Client: The target is uroporphyrinogen-III synthase: MLELVPLKELAAAQRQHVLDLDCYQHVIFISSNAVRFGLECIEDYWPQLPSGINWYAIGDATARILEARGLSPLSPKEQISSEGLLALPELAQVAGQRVLIVKGTGGRKTLRETLHQREARVDELACYRRVCPEMASGSLAELLFRKAVDVVMISSGEGLHNMLTLLSDKESTNFRDIGLVVPSPRVAKLAQQAGFNDVVTAANASDAAMLQALQHWRAGD

The starting minibinder is: GLEKYRQILEILRKLIAAIEDPRLKEAFRRFYRKYRRAYRAYERSGSEEDREEAEFLTEAFHKFLKGMRGEFPELYEELMRVLAQ

The two are predicted to dock like this:
């Protein structure tokens, strides 16, 4: 599975939500992946996060990732769900306040609908998507070029193979300097042999290790 | 034009040099690289899409430095002069 984090993939409205982060009273992460990819999108534009925001995690695993980034999220202690979040006192009276829900594409609408009923202004941030291996030939090259993708996360050797299958030899040459985050030295060697110049190897294929490697890639010169 | 973005890159260099907190300094080095990549993409393409990304990052930096203008007043004033061009 390929996961793309393109500089320009965010719709203009979603980029505006990131730019306006300092106008939100509440920012809610509804999964560990939402933290991993959503906070990266935010930090691309906010080297120092605004103060005064209540941060929320749907559950303990999500909370631990936010805590590792230096945040102190509120989370439900017993019910790891939208209903658990909605039971938190800090979300009970939010009329006239702004709430940002950080998520991937799709999902349940309960959280958004209930906060809207409580008269909050609710926006959603979906700052990543996954690439299906069944894309038409040439579609990946066009996406990488038009969206100015600077880094691709490849979670397996199969993911690397799929990317190489979707790119022609000429297209692969055009993207040799794109960053690749890979799960092992074996996959890194294969990527380098395929001509990619900027490969970073994660400690393992776990989401946490891959994200840590992405962070190191973003920090390097 | 492109001169504005080059001037903002220089302001970012000065800010990074002035930051003492190593974690914040590294965060701004990352932002600098993202800004530089956006500038170079626009320089190569001239496209409206690339210009919009550079402007988006410019507004993000403006918001940060405005919030920190008590700590970096001379850099903030330099940024405001560049943005007024």
């Amino acid at each position: 599975m390929l996961e793309l984090v393109p500089l320009k993939e965010l719709a203009a409205a979603q980029r505006q939500h990131v730019l306006d982060l300092d106008c939100y009273q509440h920012v809610i992460f509804i999964s560990s992946n939402a933290v991993r990819f959503g906070l990266e999108c935010i930090e691309d534009y906010w080297p120092q996060l605004p103060s005064g925001i209540n941060w929320y995690a749907i559950g303990d695993a999500t909370a631990r990732i936010l805590e590792a980034r230096g945040l102190s999220p509120l989370s439900p202690k017993e019910q790891i769900s939208s209903e658990g979040l909605l039971a938190l006192p800090e979300l009970a009276q939010v009329a006239g306040q702004r709430v940002l829900i950080v998520k991937g594409t799709g999902g349940r609408k309960t959280l958004r609908e209930t906060l809207h009923q409580r008269e909050a202004r609710v926006d959603e941030l979906a700052c990543y998507r996954r690439v299906c291996p069944e894309m038409a030939s040439g579609s990946l090259a066009e996406l990488l070029f038009r969206k100015a993708v600077d880094v691709v996360m490849i979670s397996s050797g199969e993911g690397l193979h799929n990317m190489l299958t979707l790119l022609s030899d000429k297209e692969s040459t055009n993207f040799r300097d794109i960053g690749l985050v890979v799960p092992s030295p074996r996959v890194a060697k294969l990527a380098q042999q395929a001509g990619f110049n900027d490969v970073v190897t994660a400690a393992n294929a776990s989401d946490a290790a891959m994200l840590q490697a992405l962070q190191h890639w973003r920090a390097g010169d | 034009g492109l001169e504005k973005y080059r001037q903002i890159l220089e302001i970012l260099r000065k800010l990074i040099a002035a930051i003492e907190d190593p974690r914040l300094k590294e965060a701004f080095r990352r932002f600098y690289r993202k800004y530089r990549r956006a500038y170079r993409a626009y320089e190569r393409s001239g496209s409206e899409e690339d210009r919009e990304e550079a402007e988006f990052l410019t507004e993000a930096f403006h918001k940060f430095l405005k919030g920190m203008r008590g700590e970096f007043p001379e850099l903030y004033e330099e940024l405001m002069r560049v943005l007024a061009q």

Consultant: All structures and binding outcomes discussed here are computed, not measured.

Client: Does the binder's F56R mutant lose or gain affinity relative to the start?

Consultant: It loses a great deal of predicted affinity. F56, on binder helix 3, rests against the target's R15 and L19, whereas the mutant has no reliable bound model. Arginine probably suits neither the positive charge of the first nor the nonpolar surface of the second.

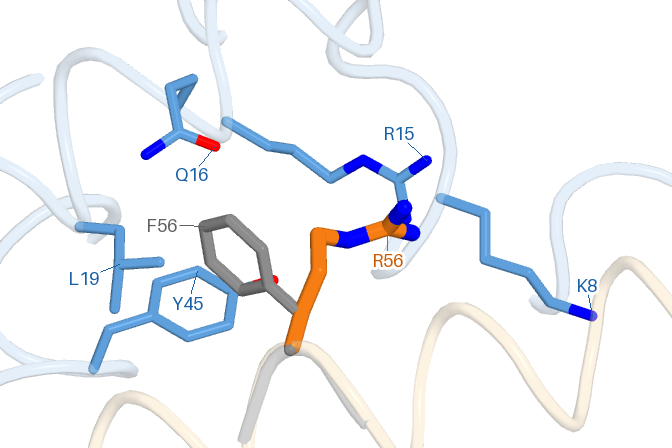
F56R overlaid on the earlier pose, with the old side chain gray, the new one orange, and target residues including R15 and L19 blue. In every panel, a dashed line is a polar contact in that particular model; some don't hold up in repeat predictions, and the text doesn't count them.

Client: Would R33E+F64W be an upgrade for binding?

Consultant: Yes, a large predicted upgrade, and it becomes the baseline. On binder helix 2, R33 grazes target A219 and D221, while E33 has no lasting contact. On helix 3, F64 packs against target Q48, which W64 only brushes. These contacts don't explain the gain, and neither mutation can be credited alone.

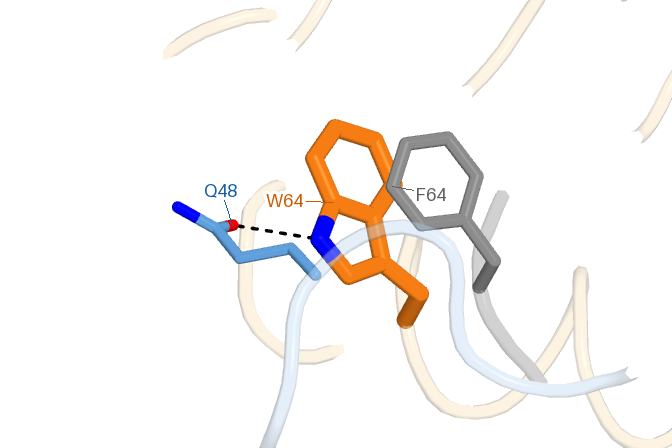
F64W beside target Q48.

Client: Explain what F28V does to binding.

Consultant: It severely impairs predicted binding. F28, on binder helix 2, sits against target P47, which valine hardly reaches. In this baseline, the shorter side chain may leave the proline poorly covered.

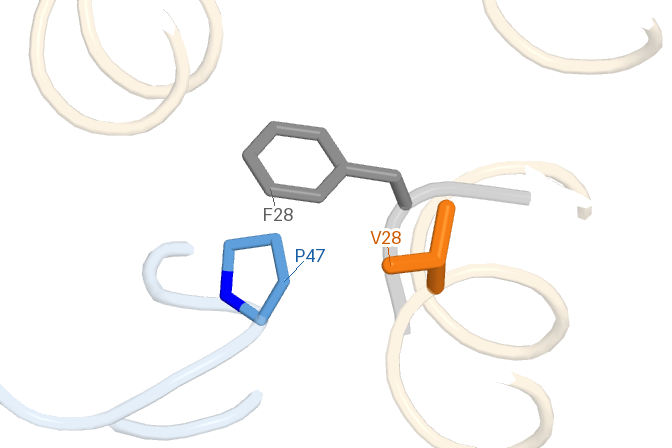
F28V beside target P47.

Client: Briefly, how does F28V+F56I change binding?

Consultant: It sharply erodes modelled binding. Binder V28 again only skims target P47, while I56 keeps the target partners F56 has in this baseline: R15, L19 and Y45. Since F28V alone is so costly, isoleucine's own effect is unclear.

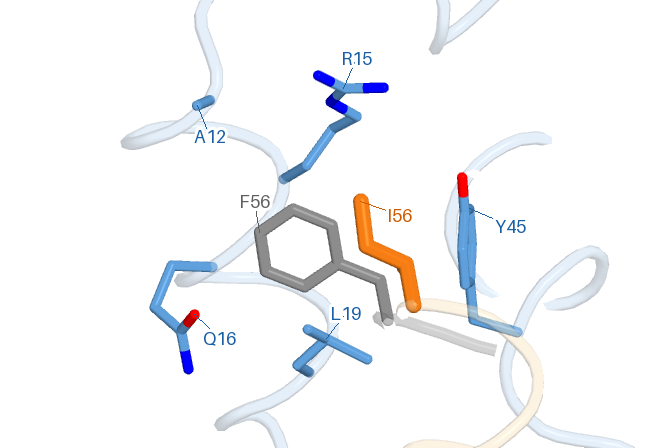
F56I among target residues including R15, L19 and Y45.

Client: Does E52D+K63N lose or gain affinity?

Consultant: It is predicted to lose heavily. On binder helix 3, E52 has no stable target contact, but K63 forms salt bridges with target D20 and D22, hydrogen-bonds to the L19 backbone, and lies against L19 and W46. The mutant cannot be placed reliably. I suspect short, neutral asparagine cannot serve that acidic pair, though the mutations aren't separated.

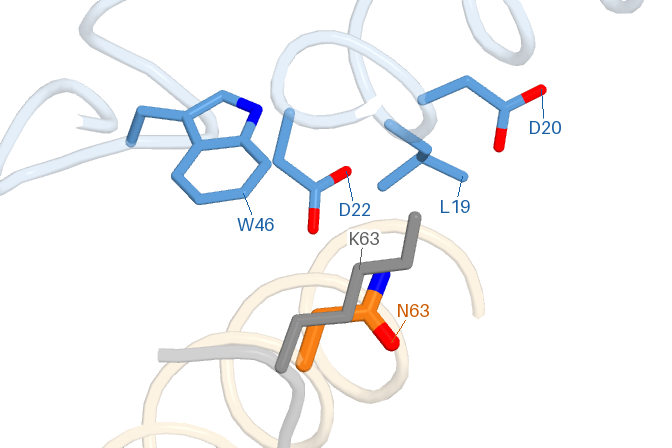
K63N with target L19, D20, D22 and W46.

Client: Suppose someone swaps in F31V+K63Y. Is that an upgrade?

Consultant: No, a steep predicted downgrade, with no trustworthy bound structure. F31, on binder helix 2, normally covers target Y45 and P47. Valine offers less nonpolar surface there, and tyrosine removes the charge binder K63 presents to target D20 and D22. Either could be responsible.

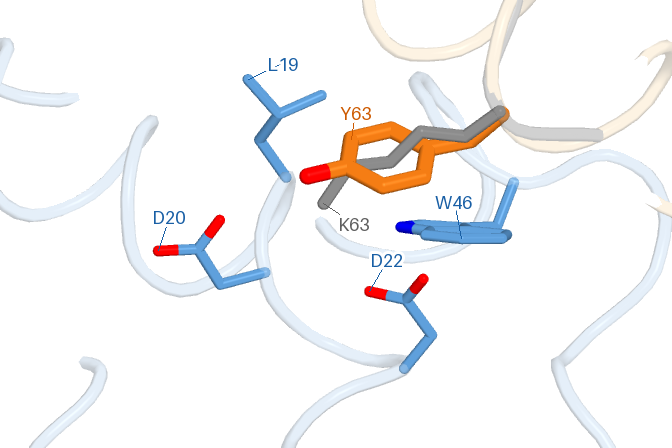
K63Y overlaid on the earlier pose, near target L19, D20, D22 and W46.

Client: What does L57Y do to binding?

Consultant: It impairs computed binding. Both leucine and tyrosine, on binder helix 3, pack against target Y45, and binder F56 even adds a contact with target A12. The contacts leave the loss unexplained, though the larger ring may fit less comfortably.

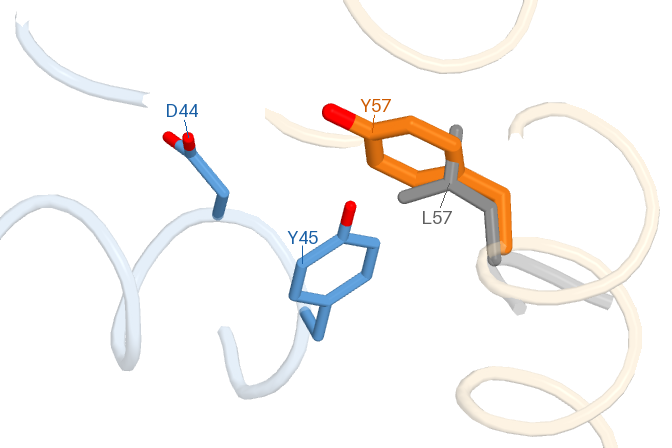
L57Y near target D44 and Y45, with the old binder overlaid on the new pose.

Client: How does A27K change binding?

Consultant: It boosts predicted binding and joins the baseline. A27, on binder helix 2, touches target P47. Lysine keeps that contact and adds a salt bridge to target E43, so it plausibly helps by combining a nonpolar stem with a charged tip.

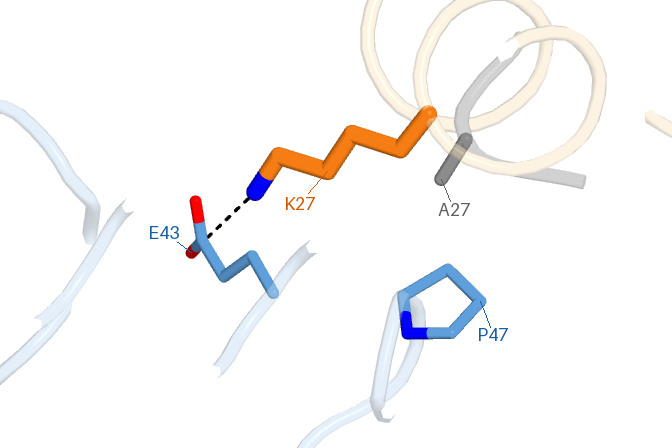
A27K with target E43 and P47.

Client: Does K27F lose or gain affinity against that baseline?

Consultant: It loses much of its expected affinity. Phenylalanine gives up the bridge to target E43 and spreads over D44, Y45, W46 and P47. The binder shifts: its F31 leaves target Y45 and P47, and its E59 hydrogen-bonds to target Q16 but nears the similarly charged D20. The new packing seems to displace more useful contacts.

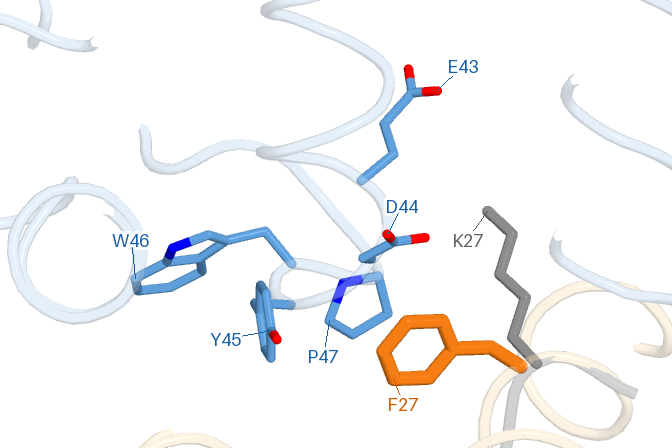
K27F near target E43 through P47, with the old binder overlaid on the new pose.

Client: Would E53D+L57F be an upgrade?

Consultant: No, a major downgrade in the predictions. E53, on binder helix 3, pairs with target R15 and hydrogen-bonds to target Y45; the shorter aspartate keeps only the salt bridge. Binder F57 still meets target Y45, but binder K27 loses target E43. I can't apportion the loss between the mutations.

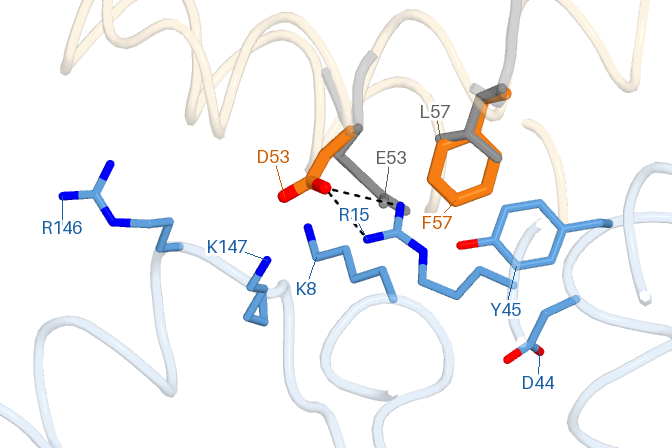
E53D+L57F near target R15, D44 and Y45, with the old binder overlaid.

Client: Explain what M68Y does to binding.

Consultant: It greatly impairs modelled binding. M68, on binder helix 3, leans on target Q48, and tyrosine adds a hydrogen bond to that contact. However, binder K27 loses target E43, binder F56 loses target Y45, and binder W64 loses its baseline hydrogen bond to the Y45 backbone. Accommodating the rigid ring may disturb the wider interface.

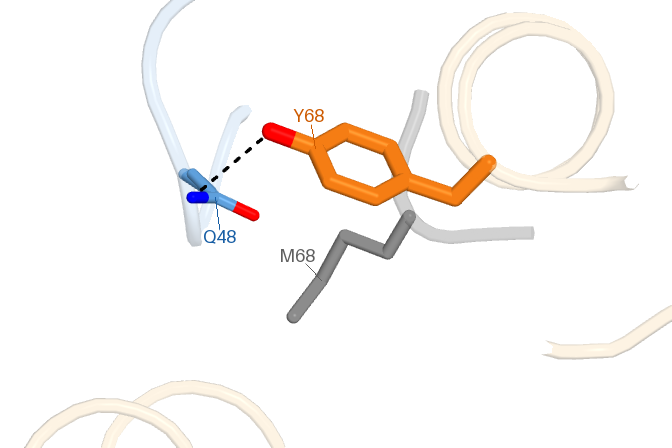
M68Y beside target Q48.

Client: How does R23I+F56W change binding?

Consultant: It erodes predicted binding. R23, on binder helix 2, grazes target A68, while isoleucine makes no consistent contact. Binder W56 keeps target R15 and L19 but trades Y45 for A12, and the bridge to target E43 disappears. Tryptophan may be too bulky, although its effect isn't isolated.

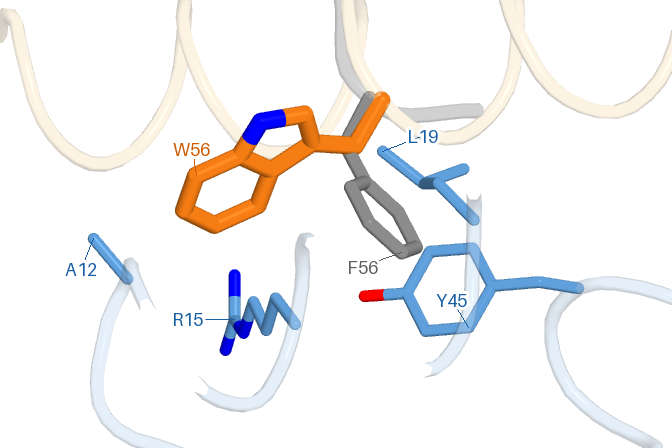
F56W near target A12, R15, L19 and Y45, with the old binder overlaid.

Client: Does the F56M mutant lose or gain affinity?

Consultant: It loses computed affinity. Methionine holds target R15 and L19 but misses Y45. Binder K34 gains a bridge to target D44, while binder K27 loses its bridge to target E43. Phenylalanine's flat ring seems better at spanning this patch than a flexible chain.

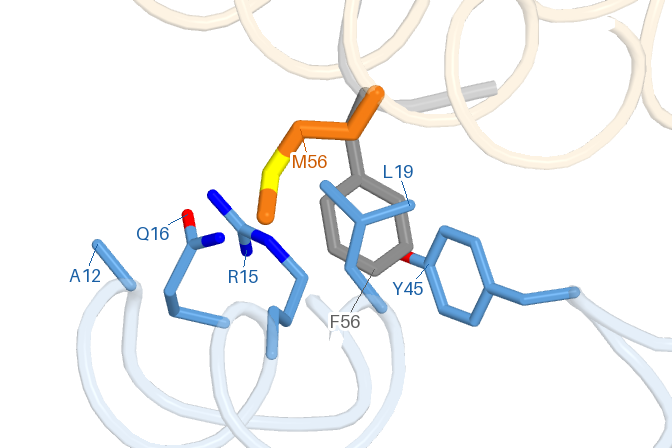
F56M near target R15, L19 and Y45, with the old binder overlaid.

Client: Suppose R30H+W64Y goes in. Is that an upgrade?

Consultant: No, a large predicted downgrade. R30, on binder helix 2, bridges to target E40 and D44, whereas the mostly neutral histidine touches target A219. In this baseline, binder W64 lies on target W46 and P47 and bonds to the Y45 backbone; tyrosine rests on target Q48 instead. Both the lost charge pairing and the smaller ring could matter.

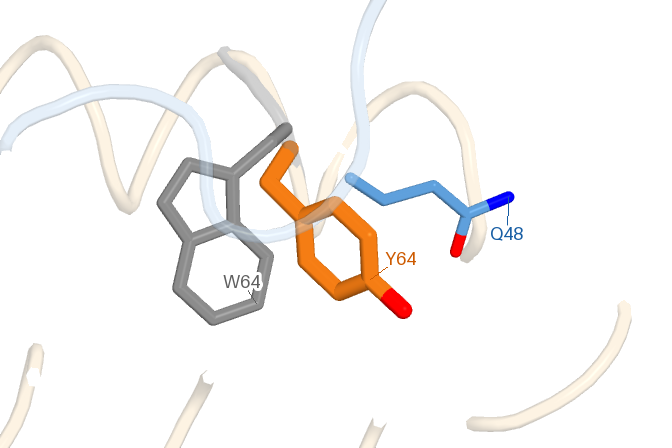
W64Y beside target Q48, with the old binder overlaid.

Client: What does F28V do to binding in the current baseline?

Consultant: It enhances predicted binding and is carried forward. Binder F28 contacts target P47 and Q48; valine stays packed against P47, joined by binder L24, although binder E53 and W64 lose their hydrogen bonds to target Y45. The contacts don't fully explain the gain. Only A27K distinguishes this from the earlier F28V mutant, so the neighbouring lysine may change how valine seats.

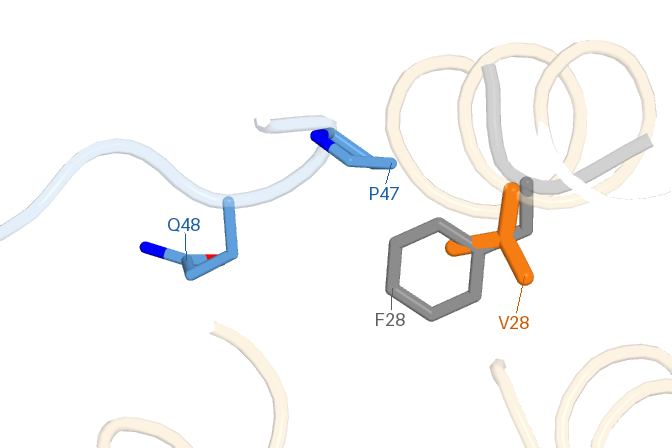
F28V with target P47 and Q48.

Client: How does L24H+F31N change binding?

Consultant: It badly erodes expected binding. L24, on binder helix 2, covers target P47 and Q48, while histidine only hydrogen-bonds to Q48. Binder N31 keeps target P47 and bonds to the D44 backbone, but gives up Y45. The new polar contacts apparently don't repay the lost nonpolar packing, though neither mutation is isolated.

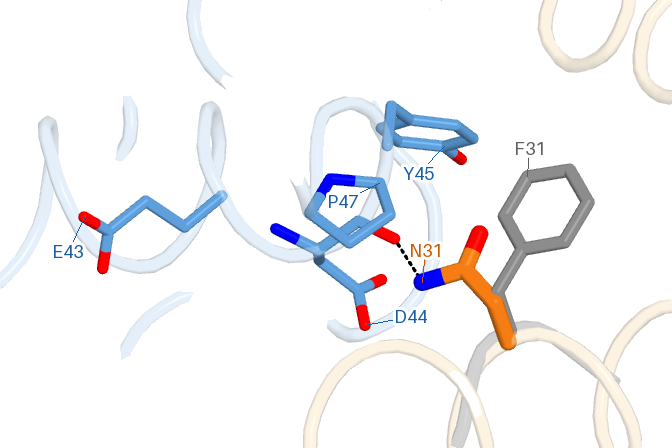
F31N near target D44, Y45 and P47, with the old binder overlaid.

Client: Does F56S+W64I lose or gain affinity?

Consultant: The prediction is a large loss. Binder S56 still touches target R15 and L19, even hydrogen-bonding to R15, but no longer reaches Y45. Binder I64 retains target P47 and drops W46. Removing both rings probably leaves the target's aromatic residues undercovered.

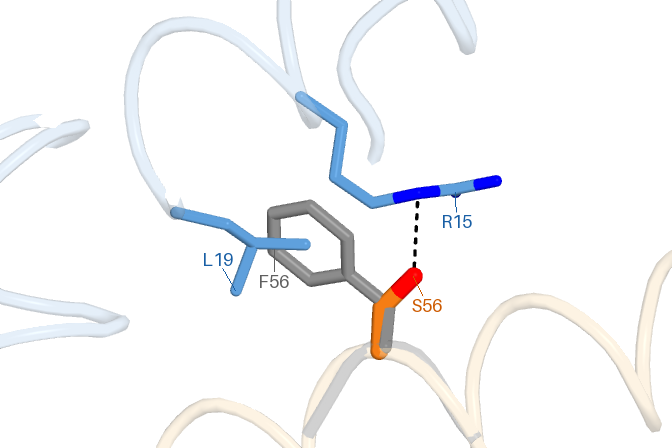
F56S near target R15 and L19, with the old binder overlaid.

Client: Would E53W be an upgrade?

Consultant: No, more of a wash in the predictions, so the baseline stands. Binder E53's salt bridge with target R15 gives way to tryptophan packing against target Y45, and the two may roughly cancel.

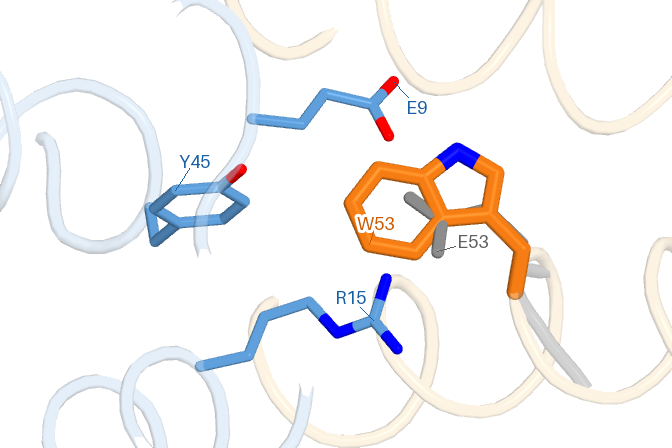
E53W near target E9, R15 and Y45, with the old binder overlaid.

Client: Which design is best overall?

Consultant: The one carrying A27K+F28V+R33E+F64W, predicted to bind far better than the start, with a confidently modelled interface: GLEKYRQILEILRKLIAAIEDPRLKEKVRRFYEKYRRAYRAYERSGSEEDREEAEFLTEAFHKWLKGMRGEFPELYEELMRVLAQ

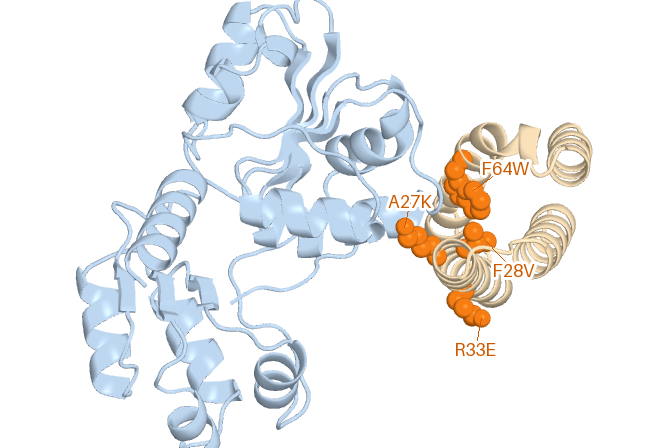
The final complex, with the target pale blue, the binder pale orange, and side chains differing from the start as orange spheres.

Client: What does this target want from a binder?

Consultant: The predictions favor nonpolar cover for target Y45 and the W46, P47 and Q48 loop, supplied by binder L24, V28, F31, L57, W64 and M68. Binder F56 links target Y45 to R15 and L19. Valine at binder position 28 is favored only alongside K27, and W64's gain comes paired with R33E.

Around that core, they favor positive binder side chains facing target acids: K27 for E43, and probably K63 for D20 and D22. Binder position 53 accepts glutamate or tryptophan.

They disfavor arginine or methionine at binder position 56, phenylalanine at 27, and tyrosine at 57 or 68. Paired mutations also caution against small or polar replacements at 31, 56 and 64. An extra hydrogen bond is seldom favored when it costs existing packing.